Target, a HypC/HybG/HupF family hydrogenase formation chaperone from the Patescibacteria group: MCIGVPGKVILIKGDTAKIEQNGHSHWVNVSSLTEKVKKGDYLLTYQDVAINKVSAKQAKEVLKLHNK
Starting design, an antibody Fv with heavy chain (HC) and light chain (LC), each numbered sequentially: VH: QVQLVQSGAEVKKPGSSVKVSCKASGGTFSNLIISWVRQAPGQGLEWMGRIIVVVGTTNYAQKFQGRVTITADESTSTAYMELSSLRSEDTAVYYCASRSIKPEESPSGLLIWGQGTMVTVSS VL: DIQMTQSPSSLSASVGDRVTITCRASQGIDIAVAWYQQKPGKAPKLLIYDASNLHTGVPSRFSGSGSGTDFTFTISSLQPEDIATYYCQQSAGTTYTFGGGTKVEIK

A model of the two together, with the target as the first chain:
């Protein structure tokens, strides 16, 4: 399972969240997460499924690596 | 459109296990979230658990935790539900039901339902 | 698991009547509610998702509303073909839960 670029949650609708990654947005399913997802959270995803919620600090570190 | 076809009716003795299959066709199996829902005669719907196929993640209702196992076989596009330590109260129709992880493919509810599998547990 | 308390458990109404069914969640679930119709011997059928969105092909006399913990399903003018049992379902967490169901009959 590859670790993807973290996406910031901009909208939540049921068990789906719209995340923003690198200027693009798309829906991902969040039903595999045990923590409640809220706007502003950062998510790691795999094939449109959220696999982890990460801290803003962790998200910034991963984003530095991808923005090279 | 996705279609779900389930295995046939089963008669089981108390203490045994049952494994019901749910074969999907007409879509992308890995995009599915497949739930298992049962209904005892004259009773309401009872959600048992689900699998998110692409990641293999399963979650079970607390009532069934420890007795139910949901699996998926991508090579045959088939999901399975196995219920162990059967009791007479487990007599029910068992449904598989699905949605897609992709909102453009299905709404957020359980859109596609299998035909149901009657499981009878009697001594 | 999140509990869903559905009421009434049954009701009887005349053709043309407005029918209202409610569900209450044991905790806030935003709009993560679906409503299903089930006729005897058949699998349930999705009518409404995300609390208020009517699924394609479902007659417009069916509607849903609510957010948070309190949800309402309405049939604006009951028809003979609406005899069925109706269920709410929450999908907010990693586990889902159905309400107890409401059996709707025609007088």
């Amino acid at each position: 399972m590859c670790i993807g670029v973290p996406g910031k949650v901009i909208l939540i609708k049921g068990d789906t969240a719209k995340i923003e990654q690198n200027g693009h947005s798309h829906w991902v399913n969040v039903s595999s997460l045990t923590e409640k997802v809220k706007k502003g959270d950062y998510l790691l995803t795999y094939q449109d499924v959220a696999i982890n919620k990460v801290s803003a600090k962790q998200a910034k570190e991963v984003l530095k690596l991808h923005n090279k | 459109q996705v279609q779900l076809v389930q295995s046939g009716a089963e008669v089981k003795k108390p203490g045994s296990s049952v494994k019901v299959s749910c074969k999907a066709s007409g879509g992308t199996f890995s995009n599915l979230i497949i739930s298992w829902v049962r209904q005892a005669p004259g009773q309401g719907l009872e959600w048992m658990g689900r699998i998110i196929v692409v990641v293999g993640t399963t979650n079970y209702a607390q009532k069934f935790q420890g007795r139910v196992t949901i699996t998926a076989d991508e090579s045959t596009s088939t999901a399975y539900m196995e219920l162990s330590s059967l009791r007479s109260e487990d007599t029910a129709v068992y449904y598989c039901a699905s949605r897609s992880i992709k909102p453009e493919e299905s709404p957020s509810g359980l859109l596609i339902w299998g035909q149901g599998t009657m499981v009878t547990v009697s001594s | 698991d999140i509990q869903m308390t559905q009421s009434p458990s049954s009701l009887s109404a005349s053709v043309g009547d407005r029918v209202t069914i409610t569900c209450r969640a044991s905790q806030g679930i935003d709009i993560a509610v679906a409503w299903y119709q089930q006729k005897p011997g058949k699998a349930p059928k999705l009518l409404i998702y995300d609390a208020s969105n009517l699924h394609t092909g479902v007659p417009s006399r069916f509607s849903g509303s609510g957010s948070g913990t309190d949800f309402t399903f309405t049939i604006s003018s009951l028809q003979p073909e609406d005899i069925a049992t109706y269920y709410c379902q929450q999908s907010a967490g990693t586990t889902y839960t159905f309400g107890g169901g409401t059996k709707v009959e025609i007088k």

Structures and binding changes alike were computed, the changes being judged by a structure prediction model's view of the interface; nothing was measured in the lab.

## Mutant 1: HC R50Q

Against the starting design, which was the first running best, HC R50Q likely won on binding. In CDR-H2, the R50 side chain had hydrogen-bonded to target S31, including its backbone, and packed against it. Q50 made only slight contact there. HC I52 moved its packing from target S32 to S31, the HC N59 side chain gained a hydrogen bond to the S31 backbone, and LC S91 gained a backbone-to-backbone hydrogen bond with target D15. A smaller, uncharged side chain may simply have suited this neutral serine surface better. Q50 was carried forward.

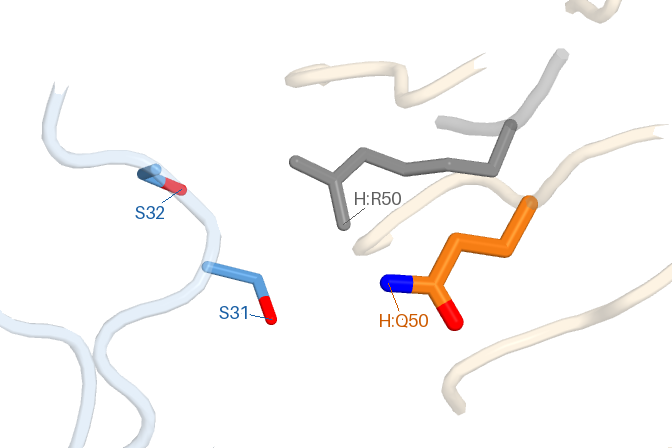
HC R50Q in CDR-H2, with the old side chain in gray, the new one in orange and target S31 and S32 in blue. Only one of the repeated predictions is pictured each time, with dashes for its possible hydrogen bonds; the text counts only contacts that most of the models share.

## Mutant 2: LC Y96E

With LC Y96E, the binder was predicted to bind the target less avidly. Y96, in CDR-L3, had hydrogen-bonded to target D15. E96 could not be placed with confidence. The likely problem was charge: an acidic side chain had been put beside an acidic target residue. The running best kept Y96.

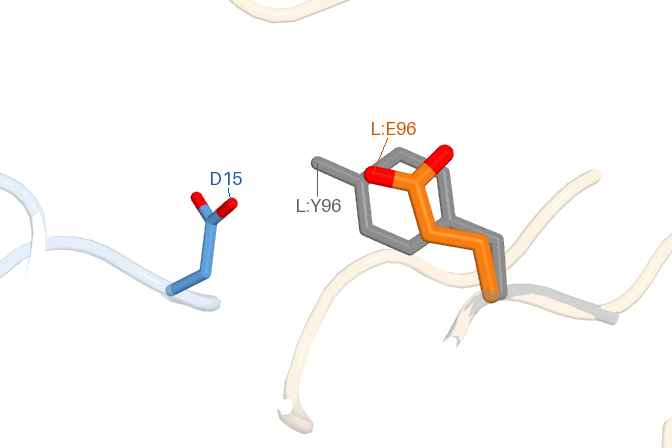
LC Y96E in CDR-L3, beside target D15.

## Mutant 3: LC G93F + LC T94R

Engagement of the target by the LC G93F + LC T94R variant was predicted to intensify. Both residues lie in CDR-L3. G93 had made only marginal contact with target D15 and S31, whereas F93 packed against target V30, E35 and K36, and its backbone hydrogen-bonded to S31. T94 had packed on S31; R94 kept that contact and added a side-chain hydrogen bond to the backbone of target L33. The larger side chains probably covered more of the target, but the two mutations were not separated, so neither can claim the gain. Both entered the running best.

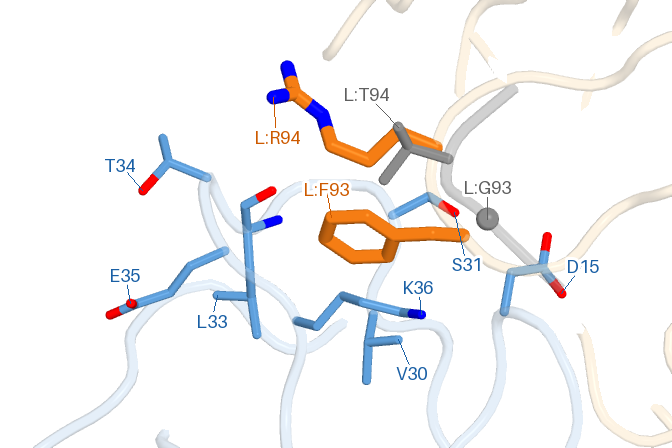
LC G93F + LC T94R in CDR-L3, with target D15, V30, S31, L33, T34, E35 and K36.

## Mutant 4: LC I31G

Against the running best, LC I31G likely tied on binding. I31, in CDR-L1, had packed on target K13. G31, with no side chain to offer, made no lasting contact, and LC F93 lost its packing on target V30. The I31 contact therefore seemed to contribute little, perhaps because a greasy side chain gains only modestly from a charged lysine. The running best retained I31.

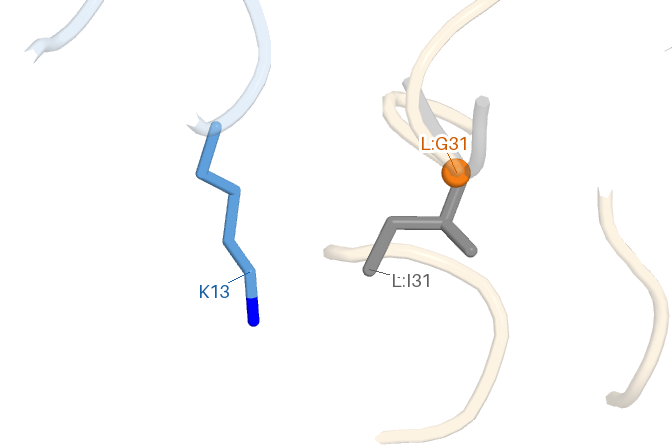
LC I31G in CDR-L1, near target K13.

## Mutant 5: HC V54Y

With HC V54Y, the binder was predicted to bind the target far less avidly. V54, in CDR-H2, had packed on target Q47. Y54 packed on both Y46 and Q47 and hydrogen-bonded to Q47, so its own contacts looked richer. The only listed loss was the packing of LC F93 on target V30, which had also vanished in the tied I31G mutant. The contacts thus do not explain the large drop; the bulk of tyrosine may have fitted poorly. V54 stayed.

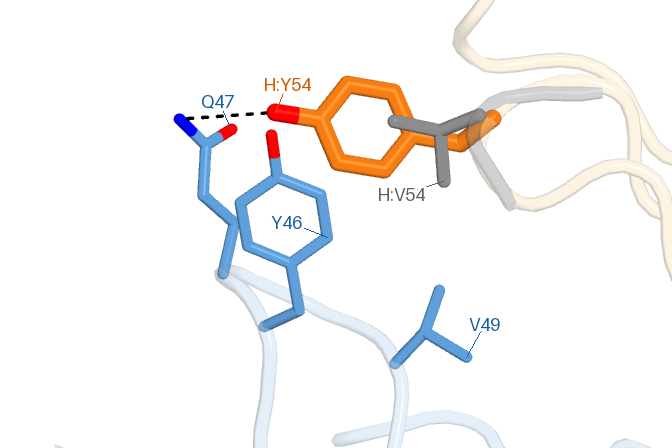
HC V54Y in CDR-H2, with target Y46, Q47 and V49.

## Mutant 6: HC I52E + HC V55I

Engagement of the target by the HC I52E + HC V55I variant was predicted to wane sharply. In CDR-H2, I52 had packed on target S31 and S32, and V55 on target V49. Neither replacement settled into a confident position. Losing the greasy side chain at HC 52 may have mattered most, since V55I was a mild change, but the pair was not separated. The running best was unchanged.

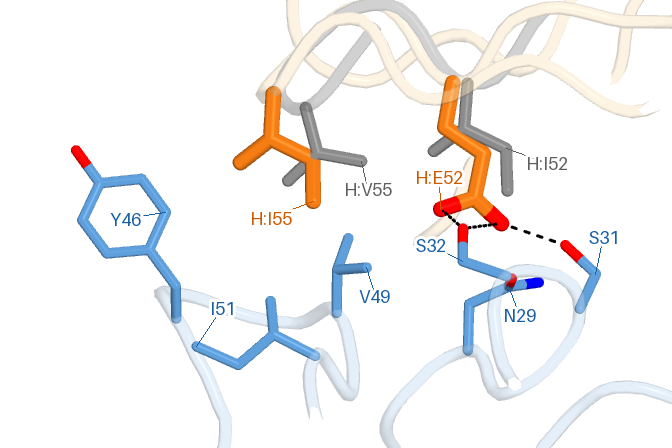
HC I52E + HC V55I in CDR-H2, with target N29, S31, S32, Y46, V49 and I51.

## Mutant 7: LC F93S + LC Y96R

Against the running best, LC F93S + LC Y96R likely lost on binding. F93 had packed on target V30, E35 and K36, with a backbone hydrogen bond to S31; S93 kept only a faint contact with target D15. At the other position, the Y96 hydrogen bond to D15 gave way to packing and a salt bridge from R96. The new charge pair evidently did not make up the difference, and the loss of aromatic bulk at LC 93 is a plausible reason, though the mutations came together. Neither was kept.

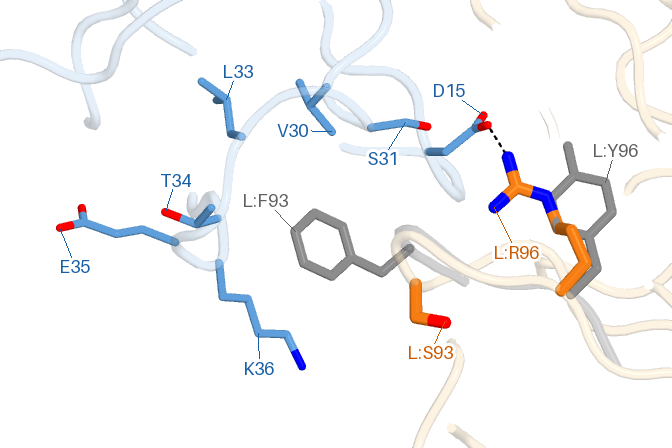
LC F93S + LC Y96R in CDR-L3, with target D15, V30, S31, L33, T34, E35 and K36.

## Mutant 8: HC I52Y + LC Y96I

With HC I52Y + LC Y96I, the binder was predicted to bind the target far less avidly. I52 had packed on target S31 and S32, and Y96 had hydrogen-bonded to target D15. Neither new side chain had a confident position. Tyrosine may have been too large for the space isoleucine filled at HC 52, while isoleucine at LC 96 could not hydrogen-bond through its side chain. The shares of the two remain unknown, and both were dropped.

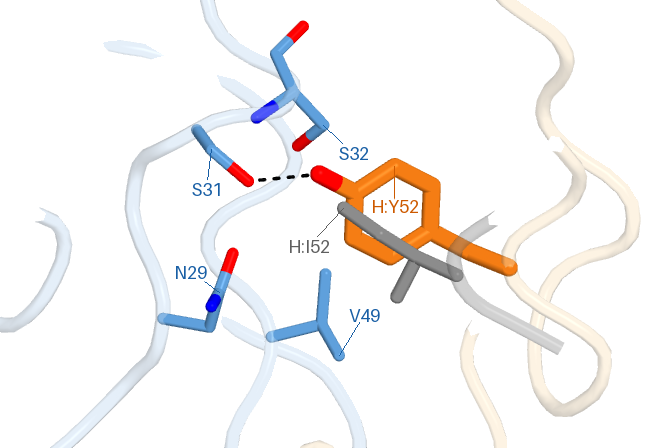
HC I52Y in CDR-H2, with target N29, S31, S32 and V49.

## Mutant 9: LC D30S

Engagement of the target by the LC D30S variant was predicted to persist unchanged. D30, in CDR-L1, had made only glancing contact with target I12, and S30 made no steady contact at all. With so little at stake, a neutral result is unsurprising: an acidic side chain has no obvious partner in isoleucine. D30 remained in the running best.

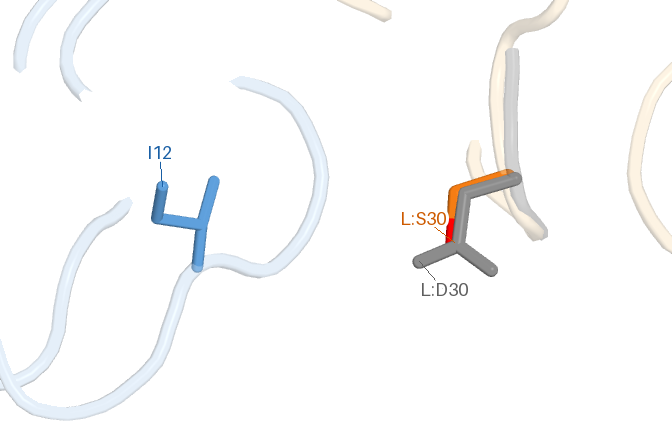
LC D30S in CDR-L1, near target I12.

## Mutant 10: LC Y96A

Against the running best, LC Y96A likely tied on binding. The Y96 hydrogen bond to target D15 disappeared, and A96 offered no steady contact in its place. That bond therefore appeared dispensable. The earlier loss with Y96E fits better with repulsion between acids than with the missing tyrosine. Y96 was nevertheless retained.

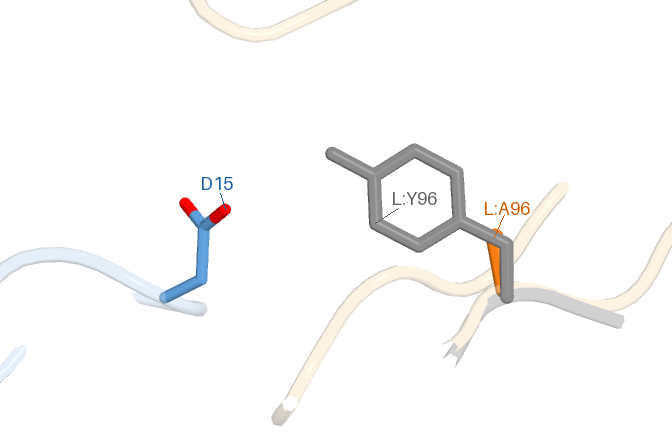
LC Y96A in CDR-L3, near target D15.

## Mutant 11: HC P103L + LC A92S

With HC P103L + LC A92S, the binder was predicted to bind the target more avidly. In CDR-H3, P103 had packed on target W27, while L103 packed on target T16. In CDR-L3, A92 had only brushed target G14 and D15, while S92 formed a backbone-to-backbone hydrogen bond with D15. Leucine's longer, flexible greasy side chain may have found a better fit, but the credit cannot be divided between the two mutations. Both were carried forward.

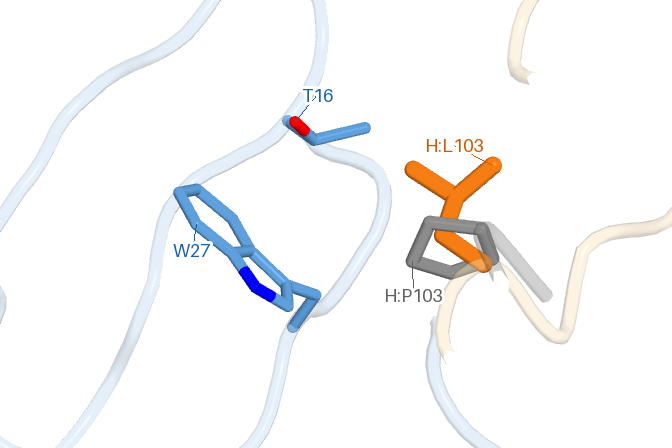
HC P103L in CDR-H3, with target T16 and W27.

## Mutant 12: HC I33Y

Engagement of the target by the HC I33Y variant was predicted to wane sharply. I33, in CDR-H1, had made slight contact with target N29. Y33 packed on N29 and hydrogen-bonded to it, yet LC S92 lost its backbone hydrogen bond with target D15 and LC F93 its packing on target V30. The larger side chain may have disturbed the way the chains sat on the target, at a cost above its local gains. I33 stayed.

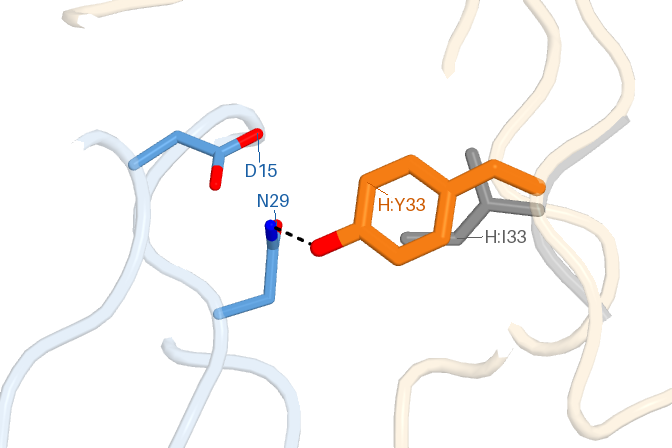
HC I33Y in CDR-H1, with target D15 and N29.

## Mutant 13: HC K102R

Against the running best, HC K102R likely tied on binding. K102, in CDR-H3, had packed on target D48 and formed a salt bridge with it. R102 kept the salt bridge but not the packing. Both side chains are positively charged, which probably explains why the swap made little difference. K102 was kept.

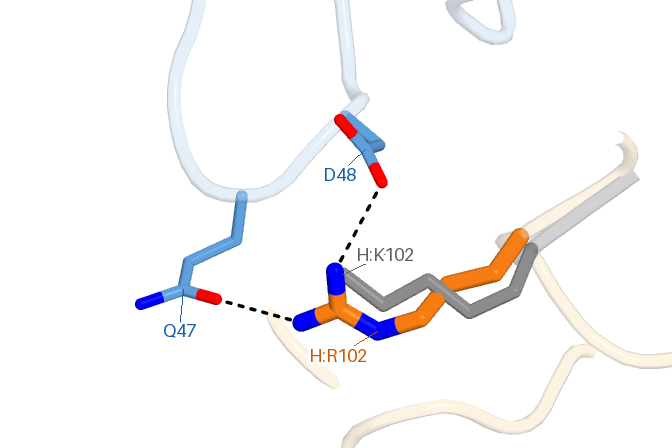
HC K102R in CDR-H3, with target Q47 and D48.

## Mutant 14: HC T57F + LC D30E

With HC T57F + LC D30E, the binder was predicted to bind the target less avidly. T57, in CDR-H2, had packed on target S32 and hydrogen-bonded to it; F57 could only pack. HC I52 and HC N59 also lost their contacts with target S31, and LC F93 its packing on V30. E30, like D30, only grazed target I12. Swapping a small polar side chain for a large greasy one beside serine is the likelier fault, though D30E was not tested alone. The running best stood.

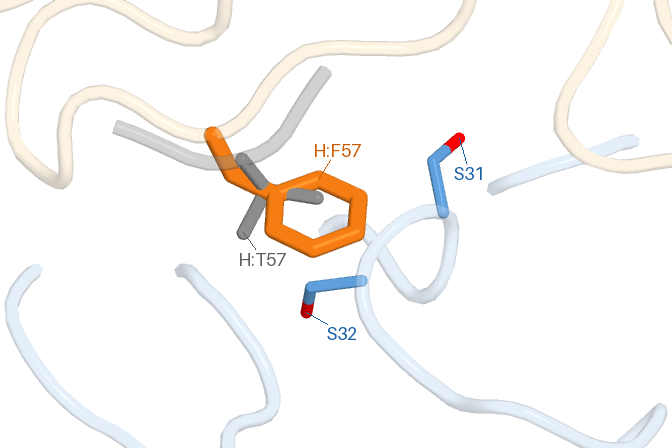
HC T57F in CDR-H2, with target S31 and S32.

## Mutant 15: LC A51E

Engagement of the target by the LC A51E variant was predicted to intensify. A51, in CDR-L2, had made no steady contact, whereas E51 formed a salt bridge with target K13. LC D30 now packed on target I12 and made a backbone-to-backbone hydrogen bond with G14, and LC A32 packed on K13. In exchange, LC D50 lost its salt bridge with K13, and LC S91 and S92 lost their backbone hydrogen bonds with D15. Opposite charges offer a simple reason for the gain. E51 joined the running best.

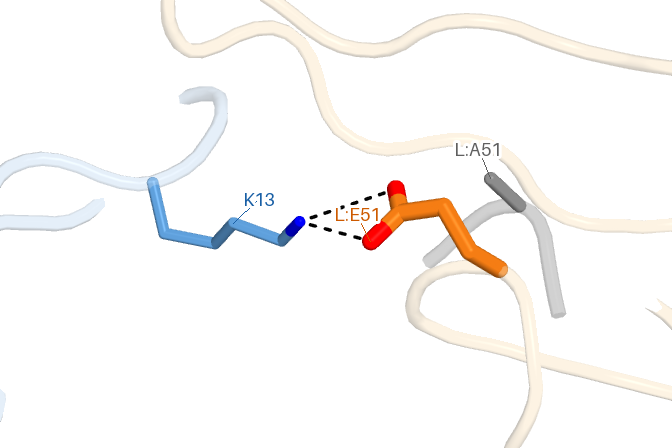
LC A51E in CDR-L2, with target K13.

## Mutant 16: LC D50N

Against the running best, LC D50N likely tied on binding. D50, in CDR-L2, had packed on target K13, and N50 did the same. The two side chains are close in size, and with E51 already paired to K13, a second acid probably added little. D50 was retained.

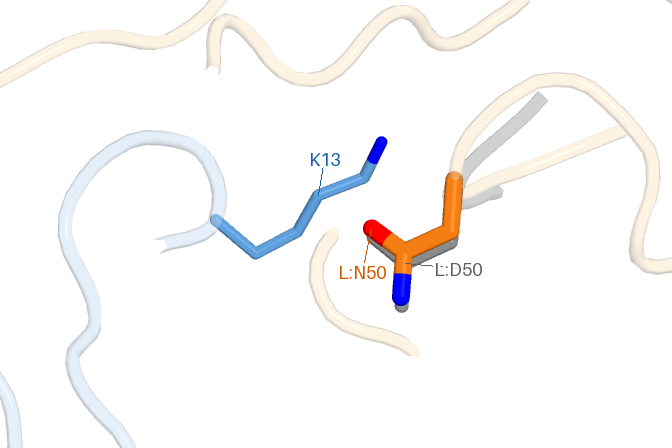
LC D50N in CDR-L2, with target K13.

## The best design

The overall best was the design that came out of mutant 15. It carried HC R50Q, HC P103L, LC A51E, LC A92S, LC G93F and LC T94R, and was predicted to bind far better than the starting design.

Final design, HC and LC: VH: QVQLVQSGAEVKKPGSSVKVSCKASGGTFSNLIISWVRQAPGQGLEWMGQIIVVVGTTNYAQKFQGRVTITADESTSTAYMELSSLRSEDTAVYYCASRSIKLEESPSGLLIWGQGTMVTVSS VL: DIQMTQSPSSLSASVGDRVTITCRASQGIDIAVAWYQQKPGKAPKLLIYDESNLHTGVPSRFSGSGSGTDFTFTISSLQPEDIATYYCQQSSFRTYTFGGGTKVEIK

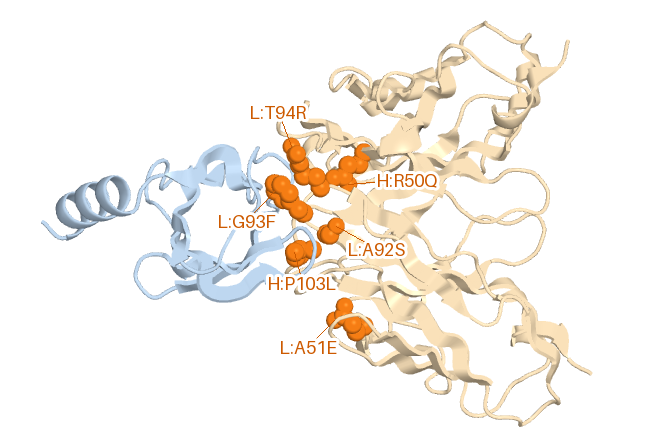
The whole final complex, with the target in pale blue, the binder in pale orange and the side chains that differ from the start as orange spheres.

## What this target wants from a binder

The predictions favored a CDR-H2 built from compact side chains. Against target S31 and S32, uncharged Q50 outdid arginine, and T57 offered both packing and a hydrogen bond. I52 was best left alone, since both variants that replaced it fell far behind, each alongside a second mutation. V54 against target Q47, and I33 in CDR-H1, should not become tyrosine: extra local contacts did not rescue either.

Charge should be matched. Target K13 favored an acid at LC 51, after which LC 50 could be D or N. Target D48 accepted either K or R at HC 102. Near target D15, LC 96 tolerated alanine but not glutamate, so an acid there is best avoided.

In CDR-L3, F93 and R94 together favored binding across target V30 to K36, and losing F93 alongside Y96R weakened it. L103 in CDR-H3, facing target T16 and W27, was favored too, though it arrived with LC A92S and its own share is unproven.